Researcher: The target is a MarR family DNA-binding transcriptional regulator from Eubacteriales: MDNVLTTSLYLAFKKVHIHFTALAEEMGLDSAPLSALIKLWQQDGLTITELGEKLFLKASTITSLVDRMERDGLVRRERNHEDRRVVRIYLTEKARELQGKFPNFEQYIAEKTKDKLSKEETELLITLLNKMESAL

The starting binder is an antibody Fv, numbered sequentially along each chain: VH: QVQLQQSGTELMRPGASVKISCKAFGYTYTYSGFNWMKQRPGQGLDWIGYIRSDGDYTTNNRKFKGKATLTVDRSSSTAYMELSSLTSEDSAVYYCAREKGLGWFLAYWGQGTLVTVSA VL: DIVLTQSPTYLAVSLGQRATISCRASESLSEDFSNYLHWYQQKPGQPPKLLIYRASKLASGIPARFSGSGSRTDFTLTINPVETDDVATYYCQQGYSLKLTFGSGTKLEIK

A model of the two together, with the target as the first chain:
Amino acid sequence: MDNVLTTSLYLAFKKVHIHFTALAEEMGLDSAPLSALIKLWQQDGLTITELGEKLFLKASTITSLVDRMERDGLVRRERNHEDRRVVRIYLTEKARELQGKFPNFEQYIAEKTKDKLSKEETELLITLLNKMESAL
Amino acid sequence: QVQLQQSGTELMRPGASVKISCKAFGYTYTYSGFNWMKQRPGQGLDWIGYIRSDGDYTTNNRKFKGKATLTVDRSSSTAYMELSSLTSEDSAVYYCAREKGLGWFLAYWGQGTLVTVSA
Amino acid sequence: DIVLTQSPTYLAVSLGQRATISCRASESLSEDFSNYLHWYQQKPGQPPKLLIYRASKLASGIPARFSGSGSRTDFTLTINPVETDDVATYYCQQGYSLKLTFGSGTKLEIK
Repeated sequence: MDNVLTTSLYLAFKKVHIHFTALAEEMGLDSAPLSALIKLWQQDGLTITELGEKLFLKASTITSLVDRMERDGLVRRERNHEDRRVVRIYLTEKARELQGKFPNFEQYIAEKTKDKLSKEETELLITLLNKMESAL
Repeated sequence: QVQLQQSGTELMRPGASVKISCKAFGYTYTYSGFNWMKQRPGQGLDWIGYIRSDGDYTTNNRKFKGKATLTVDRSSSTAYMELSSLTSEDSAVYYCAREKGLGWFLAYWGQGTLVTVSA
Repeated sequence: DIVLTQSPTYLAVSLGQRATISCRASESLSEDFSNYLHWYQQKPGQPPKLLIYRASKLASGIPARFSGSGSRTDFTLTINPVETDDVATYYCQQGYSLKLTFGSGTKLEIK
């Protein structure tokens, strides 16, 4: 058998990402700001470094992304007055309003795959992907 | 249907100031703001700056620092650009443009405002 | 600043044939599988009109004979078939950085 694991993972991710990008466009966003918003909706006030780590972005890339999101009124920076190197990223009210318009993407993908992937298979897949991640 | 309407042609003398307007109709996207561009005859487009529709965020191209001042009137959905200390180098067509949502592309353009500065 | 280099500066194409315009960026315009490169058409005395956004997506009301491709630093606008209404100057523009920049333009003519 050919080694299809990495190819299968890549293709599945690409298809999920196409749906994610389409969702972002319906919300008037691009996929990168939406990804950042999702992290901040889970935990507001992340440092710019922490947000970059959660998104797997280089420092220059996360700085550029945050600059654009600040321009668009989605986030604001707050510099720590005791350690001015620490910059925390907070959602604006506008970004909180967008959270209410964000559908349950996990449920959306589950609905798209329900005829091919059972709930039990989905749970197993998540477990196996987590094992793979921790080994790498 | 989204429409941006700019103020009319301005015939100006060197050293004066001029204020150009851009009024938005039918635009319902929040937060994308107004972009301003300069185009000299037969030349390409220079981005001047951006102002968010709430008036609380502005960025300017360093090339136009001290030349262009951007403001917005939230109640009338109108953006303004003031050009100061006019010279012949400021003779151009000036465009305002807005993004479709927060997509960072310029979907909607005003018709342009010709500014002519003559000695 | 992100510099956009368009080629060719002038393009003459027979009616009904394919026109191809290139835009090369000095830095990658790609982030999270999105390409922040956009194409505009401008006719004399008119404002630019959006044709293609994010490298390959057709703007509302634009005919399907316009298409875009490319990623990272190399992008292409294609017009196929070329019609008389397509005589114009074409610009690429990047929206990756806060400072927007435009290519110098490509003037399309019918030969």

Where do they meet?

Modeller: At a mostly helical site. The heavy-chain loops and CDR-L3 gather around target D67 to D72, while CDR-L1 and CDR-L2 reach target F13, H17, E25 and the D30 loop. All structures and binding outcomes here are computed predictions, not laboratory measurements.

Researcher: Heavy-chain Y57 in CDR-H2 lies against target E70 and R71. Is the Y57D variant predicted to be the better binder?

Modeller: No, it is predicted to be far worse, with no reliable placement on the target. Aspartate probably gives up the ring's packing while bringing negative charge near target E70.

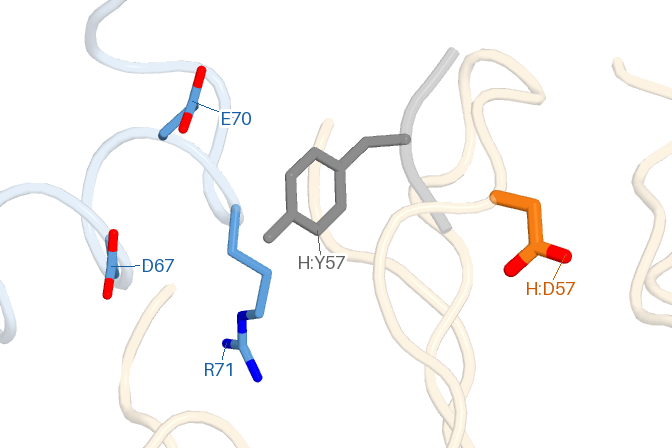
Heavy-chain Y57D overlaid on the earlier pose near target D67, E70 and R71, with the old side chain gray, the new one orange and target residues blue. Throughout, dashed lines are the polar contacts of just the one model drawn; the description keeps to bonds found in a majority of the models.

Researcher: Heavy-chain G103 in CDR-H3 only grazes target G28. Does G103E reduce affinity?

Modeller: No, it raises predicted affinity and is carried forward. Glutamate rests against target E25, G28 and L29. Filling that space seems to outweigh both the like charge of target E25 and the loss of that residue's salt bridge to light-chain K57.

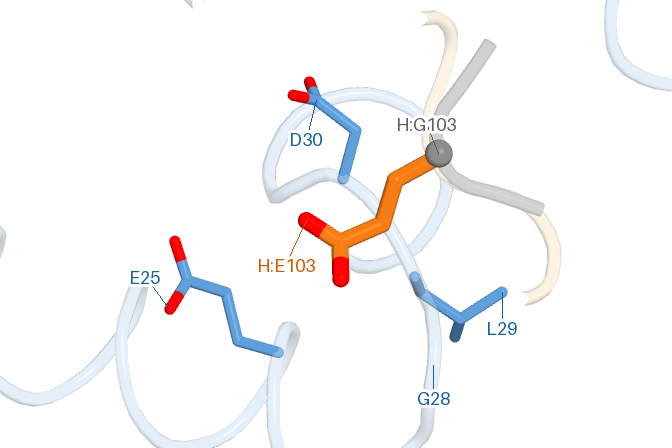
Heavy-chain G103E beside target E25, G28, L29 and D30.

Researcher: Heavy-chain Y50 in CDR-H2 leans on target R71. Would Y50R hurt the binder's grip?

Modeller: Yes, modelled binding weakens greatly, and the pose becomes uncertain. The likely trouble is replacing a ring that suits an arginine neighbour with a charge that repels it.

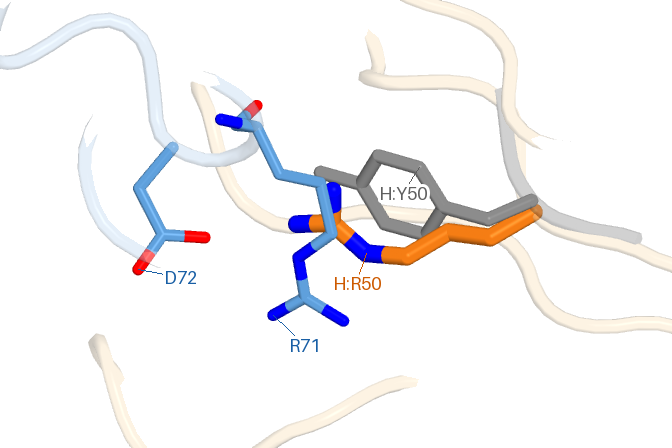
Heavy-chain Y50R overlaid on the earlier pose, with target R71 and D72.

Researcher: Heavy-chain W104 in CDR-H3 contacts target D30, P33 and R68 and hydrogen-bonds to D72. Does W104F gain or lose affinity compared with the best design so far?

Modeller: It loses a great deal of predicted affinity. Phenylalanine sits against target R68, R71 and D72, no longer covering D30 and P33. Its smaller ring also lacks tryptophan's hydrogen-bond donor, and both differences may matter in this setting.

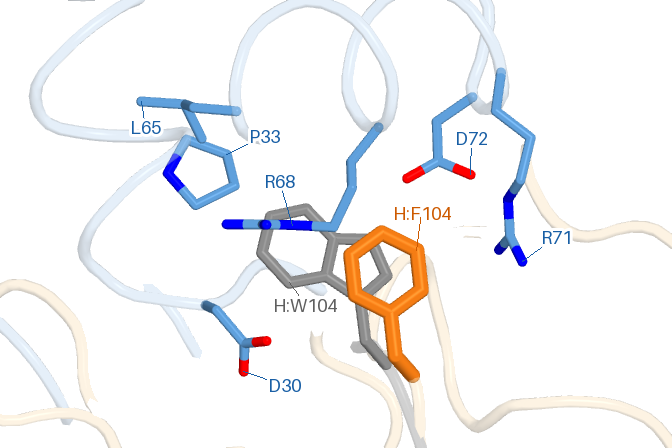
Heavy-chain W104F among target D30, P33, R68, R71 and D72.

Researcher: Heavy-chain Y50 touches target R71, heavy-chain E103 touches target E25, G28 and L29, and light-chain L98 in CDR-L3 touches target D67 and R71. Does heavy-chain Y50D/E103W with light-chain L98E weaken or strengthen binding?

Modeller: It sharply weakens predicted binding, leaving no dependable pose. Swapping two packing side chains around target R71 for acids may be costly, but these changes cannot be judged separately.

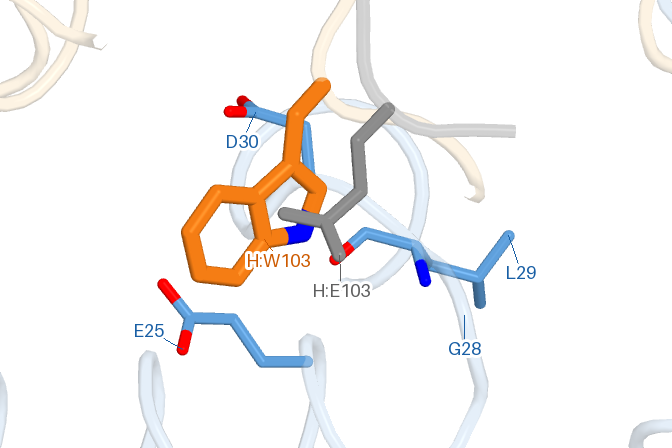
Heavy-chain E103W overlaid on the earlier pose, with target E25, G28, L29 and D30.

Researcher: Light-chain D32 in CDR-L1 now only skims target H17, S31 and S35, and heavy-chain Y50 still meets target R71. Does the variant with heavy-chain Y50F and light-chain D32M lose affinity?

Modeller: No, it gains predicted affinity and becomes the best design so far. Phenylalanine keeps the contact with target R71, and methionine reaches target A32 and L57, a nonpolar patch that plausibly suits it better than aspartate. Heavy-chain R52 also picks up target D72. Neither change can claim the gain alone.

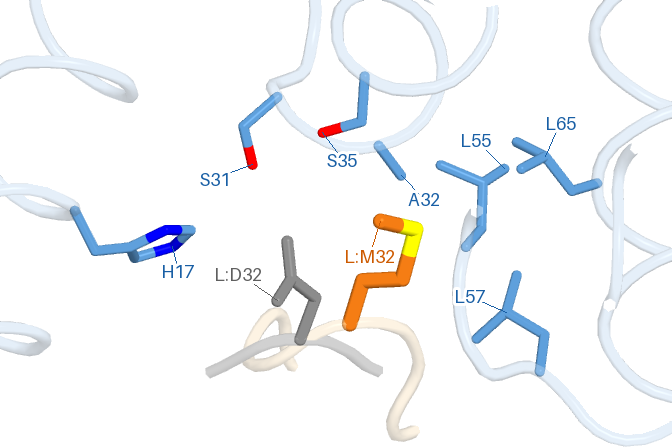
Light-chain D32M near target H17, S31, A32, S35 and L57.

Researcher: Heavy-chain F50 now supplies the ring against target R71. Is F50D predicted to bind better?

Modeller: No, it is predicted to be worse. Aspartate hardly reaches target R71 and forms no salt bridge. A broad ring apparently serves this arginine better than a short side chain of opposite charge.

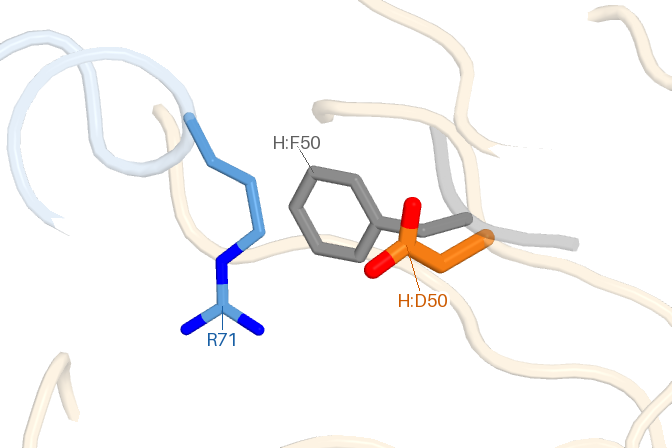
Heavy-chain F50D beside target R71.

Researcher: Light-chain L98 nestles against target D67, R68 and R71. Does L98K reduce affinity?

Modeller: Yes, it reduces computed affinity. Lysine keeps only target D67 of those three, probably because its positive charge is unwelcome beside two arginines.

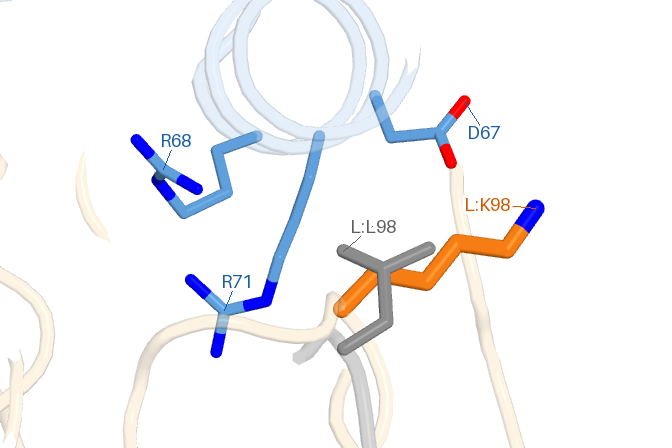
Light-chain L98K with target D67, R68 and R71.

Researcher: Heavy-chain E99 in CDR-H3 forms a salt bridge with target R71, close to the like charge of target D72. Would E99Y hurt the grip?

Modeller: Yes, binding is expected to be much weaker, and no trustworthy pose emerges. Tyrosine cannot form the salt bridge, which seems worth more than any relief from repulsion.

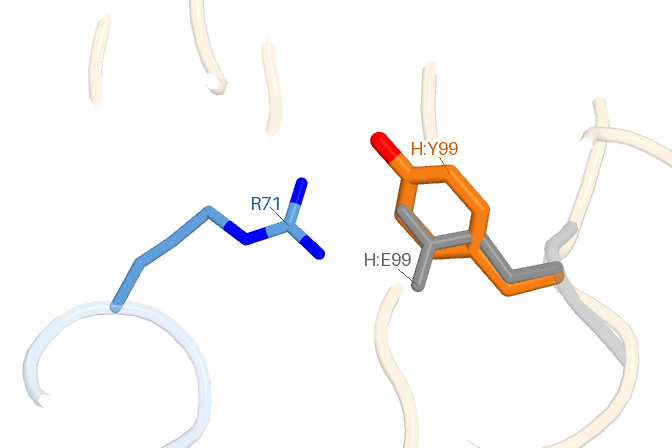
Heavy-chain E99Y overlaid on the earlier pose beside target R71.

Researcher: Heavy-chain F50 meets target R71, light-chain M32 meets target A32 and L57, and light-chain G95 in CDR-L3 brushes target R68. Does heavy-chain F50Y with light-chain M32F/G95S gain or lose affinity?

Modeller: Neither; predicted affinity is about the same, so the changes are not kept. Tyrosine still lies on target R71, phenylalanine covers target A32, L57, T61 and L65, and serine makes a backbone hydrogen bond with target R68. The added contacts bring no evident net benefit.

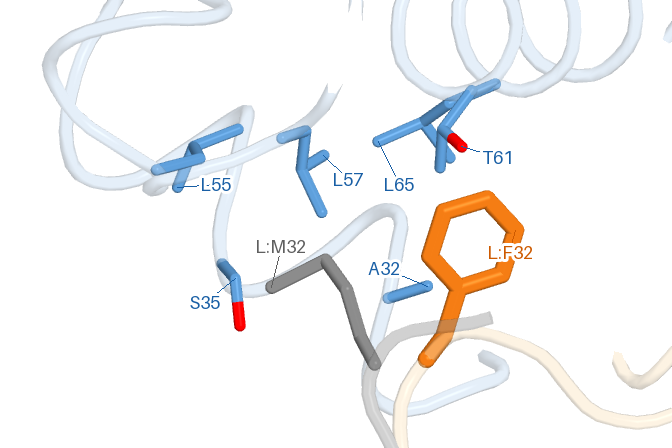
Light-chain M32F among target A32, L57, T61 and L65.

Researcher: Light-chain M32 sits on target A32 and L57, its neighbour F33 sits on target F13 and H17, and light-chain K57 in CDR-L2 just reaches target T21. Does light-chain M32D/F33Y/K57L weaken or strengthen binding?

Modeller: It weakens modelled binding. Aspartate hydrogen-bonds with target H17, S31 and S35 but loses target L57. Tyrosine keeps the old ring's partners, and leucine only grazes target E25. The new hydrogen bonds may not repay lost nonpolar contact and the cost of taking a charge out of water, though no change is isolated.

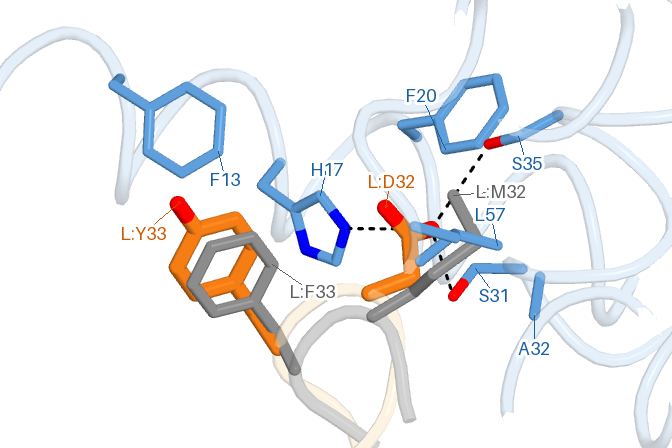
Light-chain M32D/F33Y near target F13, H17, S31, A32, S35 and L57.

Researcher: Heavy-chain E99 pairs with target R71, and light-chain S34 in CDR-L1 hydrogen-bonds to target S31. Does the variant with heavy-chain E99R and light-chain S34L lose affinity?

Modeller: Yes, much of the predicted affinity is lost, and its placement is uncertain. Reversing the charge facing target R71 is a likely cause, consistent with heavy-chain E99Y, but losing serine's hydroxyl could contribute.

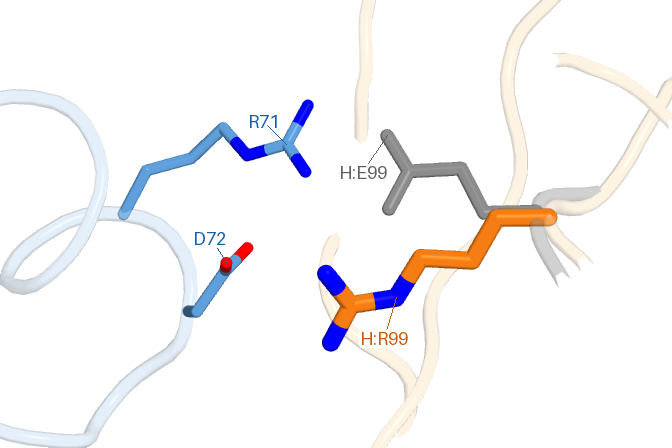
Heavy-chain E99R overlaid on the earlier pose, with target R71 and D72.

Researcher: Light-chain F33 rests on target F13 and H17, while light-chain G95 scarcely meets target R68. Is light-chain F33Y/G95D predicted to be the better binder?

Modeller: No, it is predicted to be far worse. Tyrosine retains both partners and aspartate makes a backbone hydrogen bond with target R68, so the local contacts don't explain the drop. Heavy-chain W104 loses target D30 and P33, which may signal an indirect disturbance.

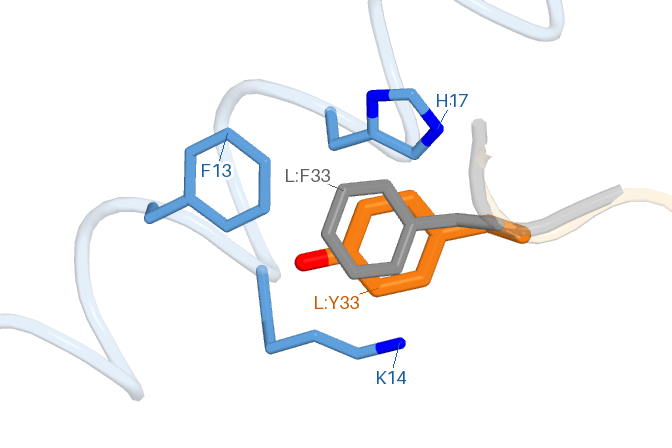
Light-chain F33Y beside target F13, K14 and H17.

Researcher: Heavy-chain E103 lies along target E25, G28 and L29. Heavy-chain W104 covers target D30, P33, L65 and R68 and hydrogen-bonds to D72. Does E103R/W104Q reduce affinity?

Modeller: No, it leaves predicted affinity roughly as is, and the best design so far stands. Arginine keeps glutamate's contacts, adds target D30 and forms a salt bridge with target E25, while glutamine touches only target R68. A gain at one position may offset a loss at the other, but the pair cannot establish that.

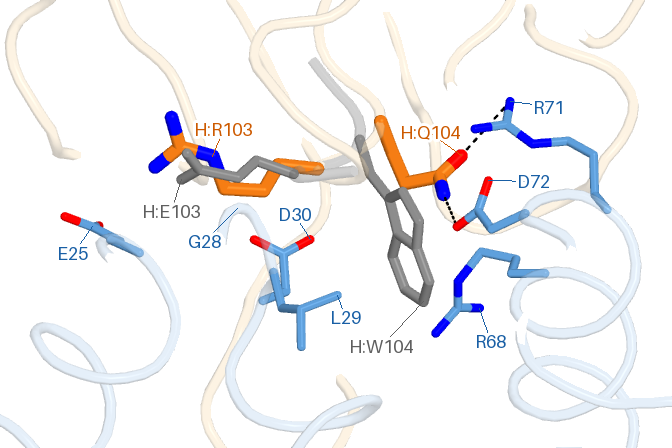
Heavy-chain E103R/W104Q among target E25, G28, L29, D30, R68 and D72.

Researcher: Heavy-chain E103 thus remains near the negative charge of target E25. In CDR-L3, light-chain G95 brushes target R68 and light-chain L100 has no consistent target contact. Would heavy-chain E103Q with light-chain G95T/L100F hurt the grip?

Modeller: No, it is predicted to improve it, and all three changes are kept. Glutamine retains target E25, G28 and L29, with a hydrogen bond between its backbone and that of G28. Light-chain Y53 gains a hydrogen bond to target E25. Threonine only skims target R68, as phenylalanine does R68 and R71. Removing repulsion while keeping the packing is a plausible reason, though the light-chain changes may also help.

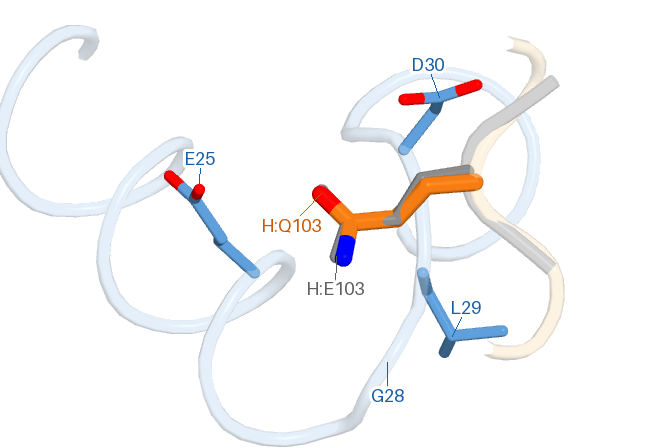
Heavy-chain E103Q beside target E25, G28, L29 and D30.

Researcher: Which design is best overall?

Modeller: That one, carrying heavy-chain Y50F/G103Q and light-chain D32M/G95T/L100F relative to the start. It is predicted to bind far better than the starting design, with a confidently modelled interface.

Its sequence is: VH: QVQLQQSGTELMRPGASVKISCKAFGYTYTYSGFNWMKQRPGQGLDWIGFIRSDGDYTTNNRKFKGKATLTVDRSSSTAYMELSSLTSEDSAVYYCAREKGLQWFLAYWGQGTLVTVSA VL: DIVLTQSPTYLAVSLGQRATISCRASESLSEMFSNYLHWYQQKPGQPPKLLIYRASKLASGIPARFSGSGSRTDFTLTINPVETDDVATYYCQQTYSLKFTFGSGTKLEIK

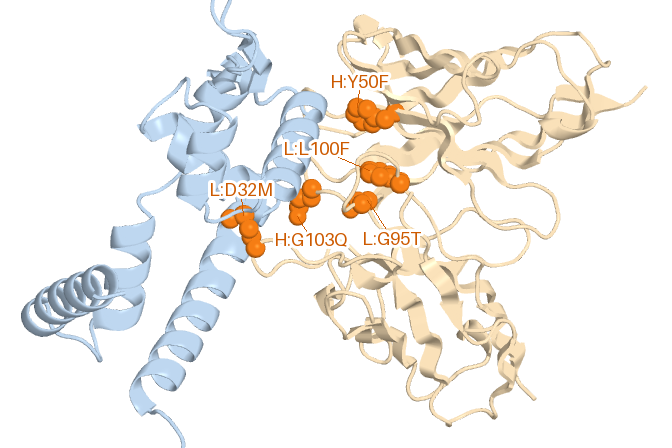
The whole final complex, with the target pale blue, the binder pale orange and side chains that differ from the start as orange spheres.

Researcher: What does this target want from a binder?

Modeller: The predictions favor surrounding target R71 with an acid at heavy-chain 99, aromatic rings at heavy-chain 50 and 57, and leucine at light-chain 98. Every variant that puts a charge at those three packing positions, or removes that acid, fares worse.

Along target E25 to D30, they favor a long side chain over glycine at heavy-chain 103, with neutral glutamine in the best design. Tryptophan at heavy-chain 104 spans target D30 to D72; phenylalanine substitutes poorly, although glutamine is tolerated alongside heavy-chain R103.

They also lean toward a nonpolar residue at light-chain 32 for target A32 and L57, keeping light-chain F33 against target F13 and H17, and avoiding aspartate at light-chain 95. Those preferences are less certain, because each rests on changes made together.